Mutating a nanobody against ribosome-binding factor A

The starting design is a 117-residue nanobody directed at bacterial ribosome-binding factor A.

Target sequence: MDNKNRPFKRKDRVSELIWHELGTLILREVEFENAIVTITKVELSDKLDFVKIFVSILPESQEEEALRVLNTRRPYLQSMLLRKINIRPMPTLDFRIDRGTLNAAGVERALLEK

Starting nanobody: EVQLVESGGGLVQPGGSLRLSCVGSGRILSGYENGWYRQAPGQEPEFLARIRYNGKIGYADSVKGRFTISRDLAKSTVYLQMDYLKPEDTAVYYCNAQESALQPVAWGQGTQVTVSS

The predicted pose of the binder on its target:
Amino acid sequence: MDNKNRPFKRKDRVSELIWHELGTLILREVEFENAIVTITKVELSDKLDFVKIFVSILPESQEEEALRVLNTRRPYLQSMLLRKINIRPMPTLDFRIDRGTLNAAGVERALLEK
Amino acid sequence: EVQLVESGGGLVQPGGSLRLSCVGSGRILSGYENGWYRQAPGQEPEFLARIRYNGKIGYADSVKGRFTISRDLAKSTVYLQMDYLKPEDTAVYYCNAQESALQPVAWGQGTQVTVSS
């Protein structure tokens, strides 16, 4: 019998799974000494081999340290995601600062200082 | 959707104590990370203390030993006990709540603490 699932866009499904599971994992498994970290966007590559995780960090002065902590924990986060999602191959996590929001806020602050 | 309201700020002399409260709507405690930050004029927000989802507590070095964070699950309330207050502790104090890194952090409106003679 034909019981094959209709193709979903695997990229969209994988992106959604990563987004949901990583949000909880970061909060629970990574300690940020002096910062709050929020995922703002997830961009999975077309070949499903790489996923950009954009983060916003408060305060701005903690961006470098928070990113360093995330990158140090990346192999662990990668392993935990594989266990939870069980997708092979598991896309490699690439943490990046969300520059769009920070740039806009920075310009507004400069204008208000007058 | 979590709403937070701080209270307990005020004017206090150096060496004094204050206890801040942060009352949340809904279920803000189980599975949440709760924290306290402060901000003085012209400065970035400064982390003070947090209670993680699993109950682990952390403090900034600048307040360790003087400030104590706690929470009461039944009352949906987070507390900050501040002892041995110094003029440098003068700021607006904010509480926050975060359930997941996907959600915007919920913040209260802030409560003013002034430490002055």

Residues are numbered sequentially along each chain, not by an antibody scheme. All structures and outcomes here are computed from structure predictions rather than measured.

The nanobody's CDR3 loop lies against a target helix around Trp19 and Gly23 and the strand from Ile36 to Ile39. CDR2 reaches the helix end and following loop, from target Leu27 to Glu33, largely through hydrogen bonds to the backbone. The framework also takes part, with binder Tyr37 and Trp107 resting on target Ile36. Each design is compared with the parent sequence, the best found so far.

1. Tyr53→Ser + Leu102→Ile. Binder Tyr53 rests against target Arg28, and Leu102 against target Trp19, His20, Gly23 and Ile39. For this pair, predicted binding to the target is steady, so the parent stays. Ser53 only grazes Arg28, while Ile102 keeps the leucine's partners except Gly23. Either both mutations matter little or their effects cancel.

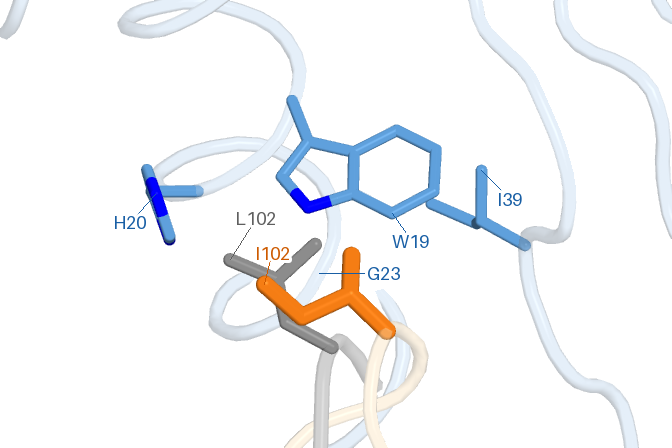
Leu102→Ile beside target Trp19, His20, Gly23 and Ile39, with the old side chain gray, the new one orange and target residues blue. These views use one predicted model apiece and draw its polar contacts as dashes; the discussion ignores those that don't recur across predictions.

2. Glu33→Leu. Binder Glu33, in CDR1, lies against target Leu27. In the presence of Glu33→Leu, modelled binding appears diminished, and the mutation is dropped. Leu33 still meets Leu27, but binder Trp107 loses touch with target Leu58. Pairing leucines looks attractive on paper, yet this position may need a polar tip.

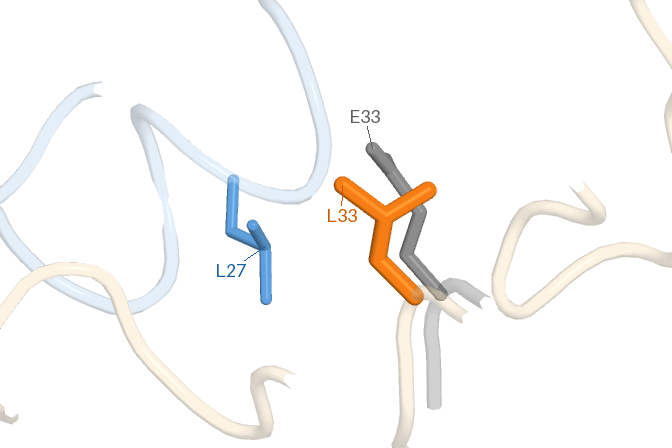
Glu33→Leu beside target Leu27.

3. Leu102→Val. This time the CDR3 leucine that touches target Trp19, His20, Gly23 and Ile39 changes alone. We'd expect this variant to bind more strongly than the parent, and it becomes the new parent sequence. Val102 keeps only Trp19 and Ile39, and binder Gln98 loses its hydrogen bond to the backbone of target Val37. Lost contacts cannot explain the gain, but a shorter side chain may sit more comfortably against the helix.

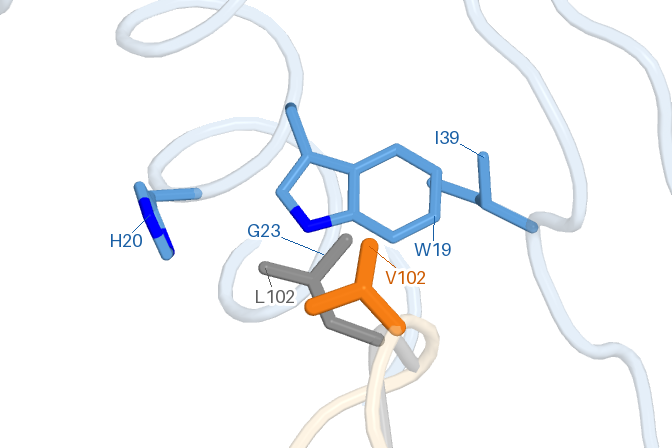
Leu102→Val beside target Trp19, His20, Gly23 and Ile39.

4. Tyr53→Val. The binder's tyrosine lies against target Arg28. Set against the parent, the variant is predicted to be an equivalent binder, and Tyr53 stays. Valine also reaches Arg28. Together with the serine in design 1, this suggests that the aromatic ring contributes little.

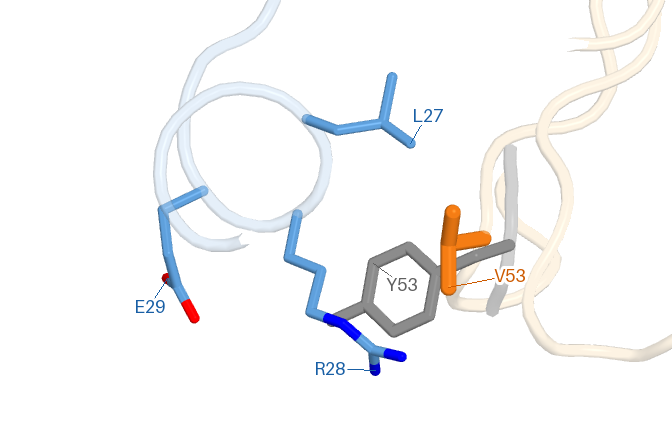
Tyr53→Val beside target Leu27, Arg28 and Glu29.

5. Arg50→Ser + Ser100→Gly. Binder Arg50 hydrogen-bonds to the backbone of target Phe32 and Glu33, while Ser100 brushes target Gly23, Thr24 and Leu27. The thing to know about this pair is that it greatly weakens the predicted interaction, and it is discarded. The variant has no reliable placement on the target, so its contacts cannot be read. Serine is probably too short to replace the arginine's bonds, and glycine may loosen CDR3, but either could be responsible.

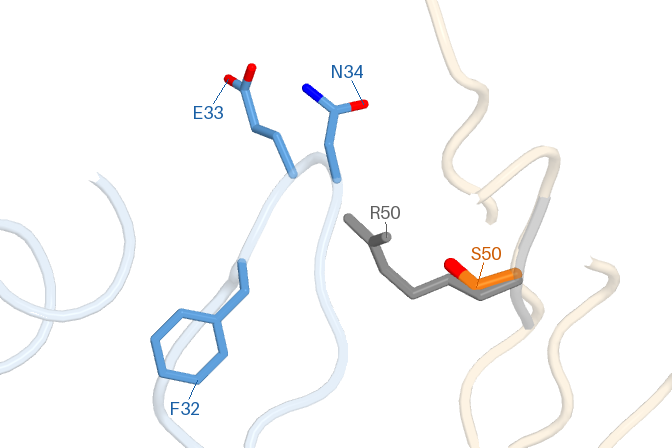
Arg50→Ser, with the variant laid onto the parent's pose, beside target Phe32, Glu33 and Asn34.

6. Ala101→His + Val102→Gln. Binder Ala101 nestles against target Gly23, Ile26 and Ile39, making backbone-to-backbone hydrogen bonds with Gly23 and Ile39. Val102 touches target Trp19 and Ile39. For this pair, computed binding is much lower, and the parent stands. His101 loses Gly23 and reaches target Leu27, Phe32 and the Val37 backbone, while Gln102 bonds to the Trp19 backbone. Binder Glu33 and Gln98 both lose Leu27. The added bulk probably disturbs a close fit, though neither mutation is tested alone.

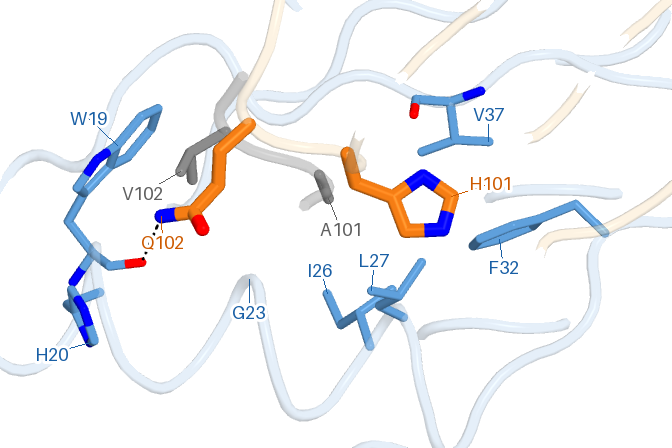
Ala101→His + Val102→Gln among target Trp19, His20, Gly23, Ile26, Leu27, Phe32 and Val37.

7. Gly58→Arg + Val105→Pro. Binder Gly58, in CDR2, has no consistent target contact, and Val105, in CDR3, sits on target Ile36. With both mutations present, predicted binding appears enhanced, and both pass into the parent sequence. Arg58 forms a salt bridge with target Glu31, and Pro105 stays on Ile36, although binder residues 101 and 102 no longer pack against target Ile39. A positive charge suits this acidic loop, and proline may stiffen CDR3, but their shares of the gain are unknown.

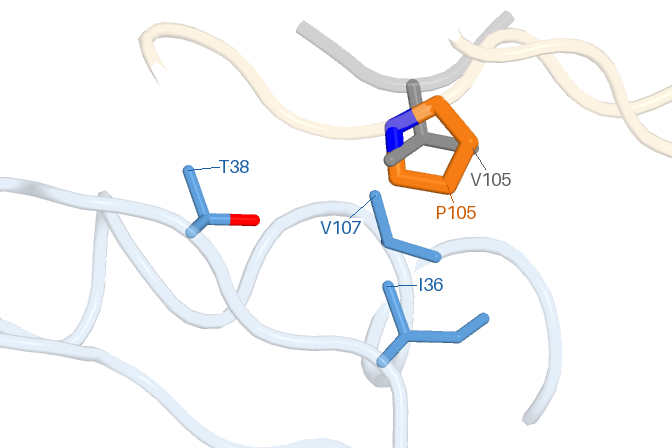
Val105→Pro beside target Ile36, Thr38 and Val107.

8. Glu33→Arg. This reverses the charge of the binder residue lying on target Leu27. We'd expect binding on par with the parent's, so Glu33 remains. Arg33 keeps the Leu27 contact, while binder Arg52 trades its bond to the Leu27 backbone for a salt bridge with target Glu31. Since either charge serves and leucine does less well, a long side chain with a polar end seems to be what counts.

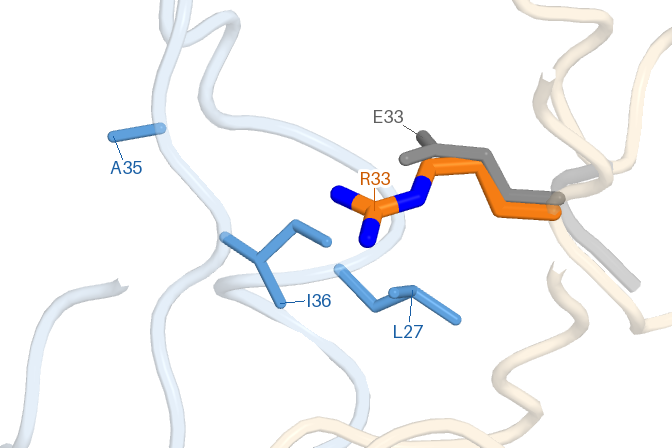
Glu33→Arg beside target Leu27, Ala35 and Ile36.

9. Pro104→Trp. Binder Pro104 rests on Thr38 in the target's strand. Compared with the parent, the variant is modelled as an equally good binder and is not adopted. Trp104 spreads over target Thr38, Thr40, Ser56, Ala104 and Ala105, and binder residues 101 and 102 regain target Ile39. There is evidently room here, but the wider contact may only repay the loss of proline's rigidity.

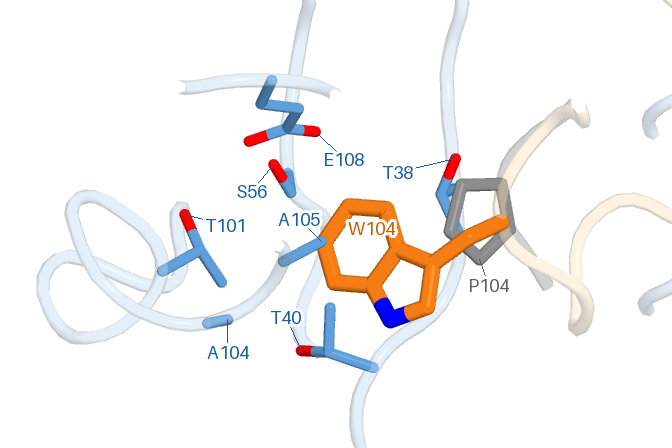
Pro104→Trp among target Thr38, Thr40, Ser56, Thr101, Ala104, Ala105 and Glu108.

10. Glu33→Leu + Gln103→Pro. Binder Glu33 touches target Leu27, and Gln103 only skims target Thr38. The main point is that this pair weakens the predicted interaction, so neither is kept. Both new residues keep those contacts. Binder Ser100 gains a bond to the target Gly23 backbone, and Arg52 loses one to the Arg28 backbone. Leu33 was unfavorable alone and could account for the decline, leaving the proline's effect unclear.

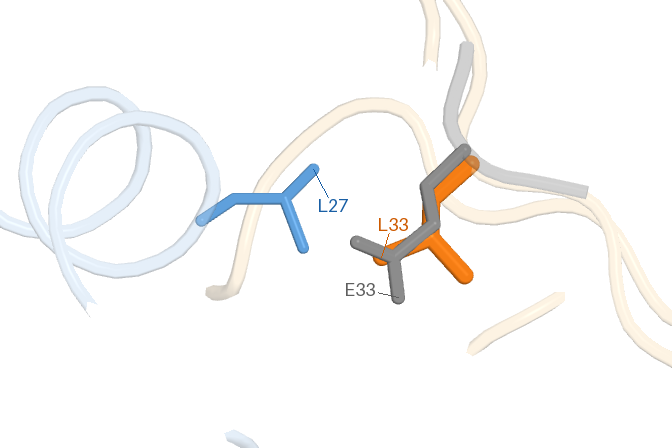
Glu33→Leu beside target Leu27.

11. Pro104→Gly. This removes the binder ring that rests on target Thr38. For Pro104→Gly, predicted binding is lower, and the proline stays. Gly104 hardly reaches Thr38. Since tryptophan is tolerated, the position probably needs a side chain to cover the strand, and glycine's flexibility may add to the cost.

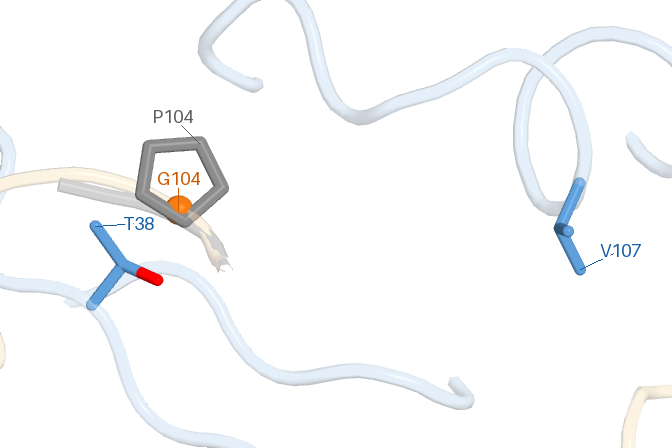
Pro104→Gly beside target Thr38 and Val107.

12. Val102→Ala. In the current parent, binder Val102 packs only against target Trp19. With Val102→Ala, modelled binding appears enhanced, and Ala102 is carried forward. Alanine still touches Trp19 and adds a hydrogen bond to it from its own backbone, while binder Gln98 recovers its bond to the target Val37 backbone. The trend from leucine through valine to alanine suggests that a small side chain lets the loop settle against the target.

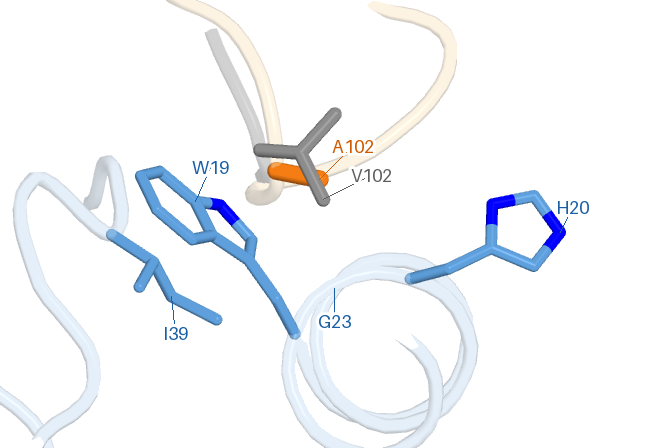
Val102→Ala beside target Trp19, His20, Gly23 and Ile39.

13. Gln103→Ala. Binder Gln103 makes only glancing contact with target Thr38. We'd expect this variant to bind about as well as the parent, which is retained. Ala103 is just as peripheral, and framework Gln39 loses contact with target Leu112. The glutamine side chain seems to do little at the interface.

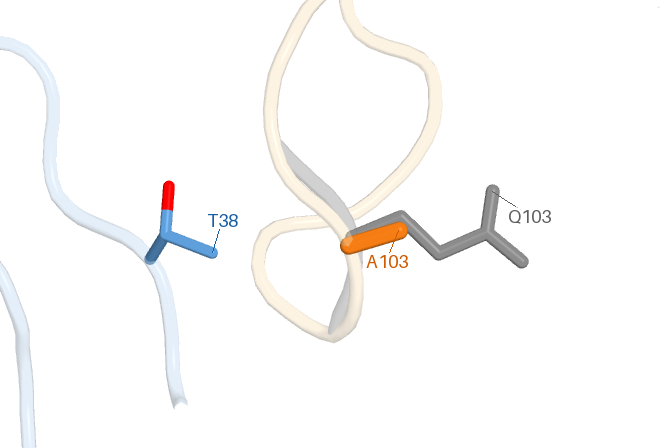
Gln103→Ala beside target Thr38.

14. Gly31→Ser + Arg52→Leu. Binder Gly31 grazes target Arg28. Arg52 hydrogen-bonds to the backbone of target Leu27, Arg28 and Val30, and lies against Glu31. Next to the parent, the variant is a predicted equal, and the parent stays. Ser31 brushes Leu27, and Leu52 keeps only the Glu31 contact. Binder Arg50 gains a bond to the target Ala35 backbone, and Arg58 shifts from target Glu33, its partner in this parent, to Glu31. These neighboring arginines may compensate for the lost bonds.

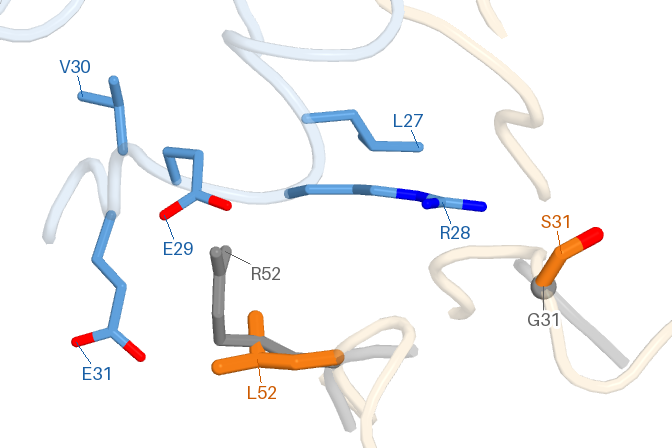
Gly31→Ser + Arg52→Leu beside target Leu27, Arg28, Glu29, Val30 and Glu31.

15. Pro105→Phe. Binder Pro105 sits on target Ile36. The thing to know about Pro105→Phe is that it sharply weakens the computed interaction, so it is set aside. Phe105 touches both Ile36 and target Leu58, but binder Pro104 comes away from target Thr38. Valine and proline both fit here, so the large ring probably displaces the loop.

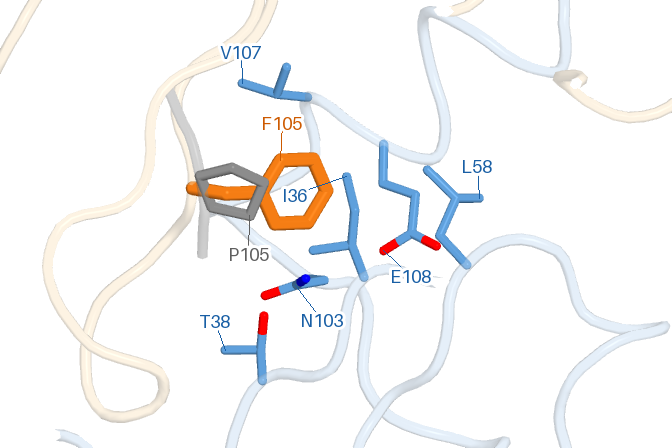
Pro105→Phe among target Ile36, Thr38, Leu58, Asn103, Val107 and Glu108.

16. Gly31→Lys + Ser100→Glu. Binder Gly31 lightly touches target Arg28, and Ser100 now hydrogen-bonds to the backbone of target Thr24. For this pair, predicted binding is far lower, and the parent is unchanged. Lys31 finds no stable partner. Glu100 loses the bond and only skims the helix, and binder Arg52 no longer packs against target Glu31. Glutamate may fit poorly so close to the helix, though lysine near target Arg28 could also contribute.

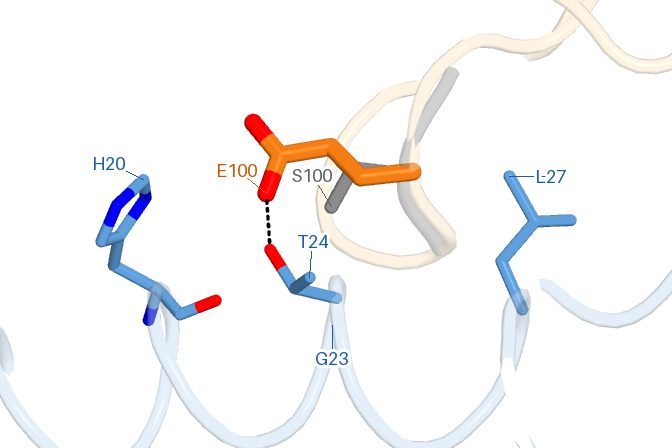
Ser100→Glu beside target His20, Gly23, Thr24 and Leu27.

The best overall is design 12, which carries Gly58→Arg + Leu102→Ala + Val105→Pro. It is predicted to bind far better than the starting design, with a confidently modelled interface.

Final nanobody: EVQLVESGGGLVQPGGSLRLSCVGSGRILSGYENGWYRQAPGQEPEFLARIRYNGKIRYADSVKGRFTISRDLAKSTVYLQMDYLKPEDTAVYYCNAQESAAQPPAWGQGTQVTVSS

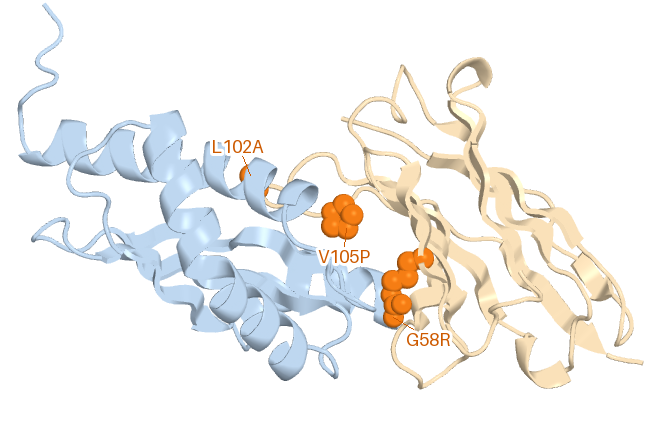
The final complex, with the target pale blue, the binder pale orange and side chains that differ from the start as orange spheres.

Against this target, the predictions favor a compact CDR3 whose backbone can bond to the helix and strand. Binder Ala101 lies against target Gly23 and bonds to Ile39, and Ala102 beside target Trp19 is the clearest case for a small side chain. Position 104 needs something covering target Thr38, with proline or tryptophan serving, while 105 favors a compact nonpolar residue on target Ile36. Framework Tyr37 and Trp107 also cover Ile36, though neither was varied.

At the target's acidic loop, the predictions favor long, positive CDR2 side chains, with binder Arg50 and Arg58 bonding to the backbone and Arg58 pairing with a glutamate. Binder position 33 prefers a long charged residue of either sign, while 53 and 103 are tolerant, and Arg52 appears replaceable. Avoid leucine at 33, glycine at 104 and phenylalanine at 105. Be wary of enlarging 101 and 102 or replacing Arg50 or Ser100, although those large losses all come from paired mutations.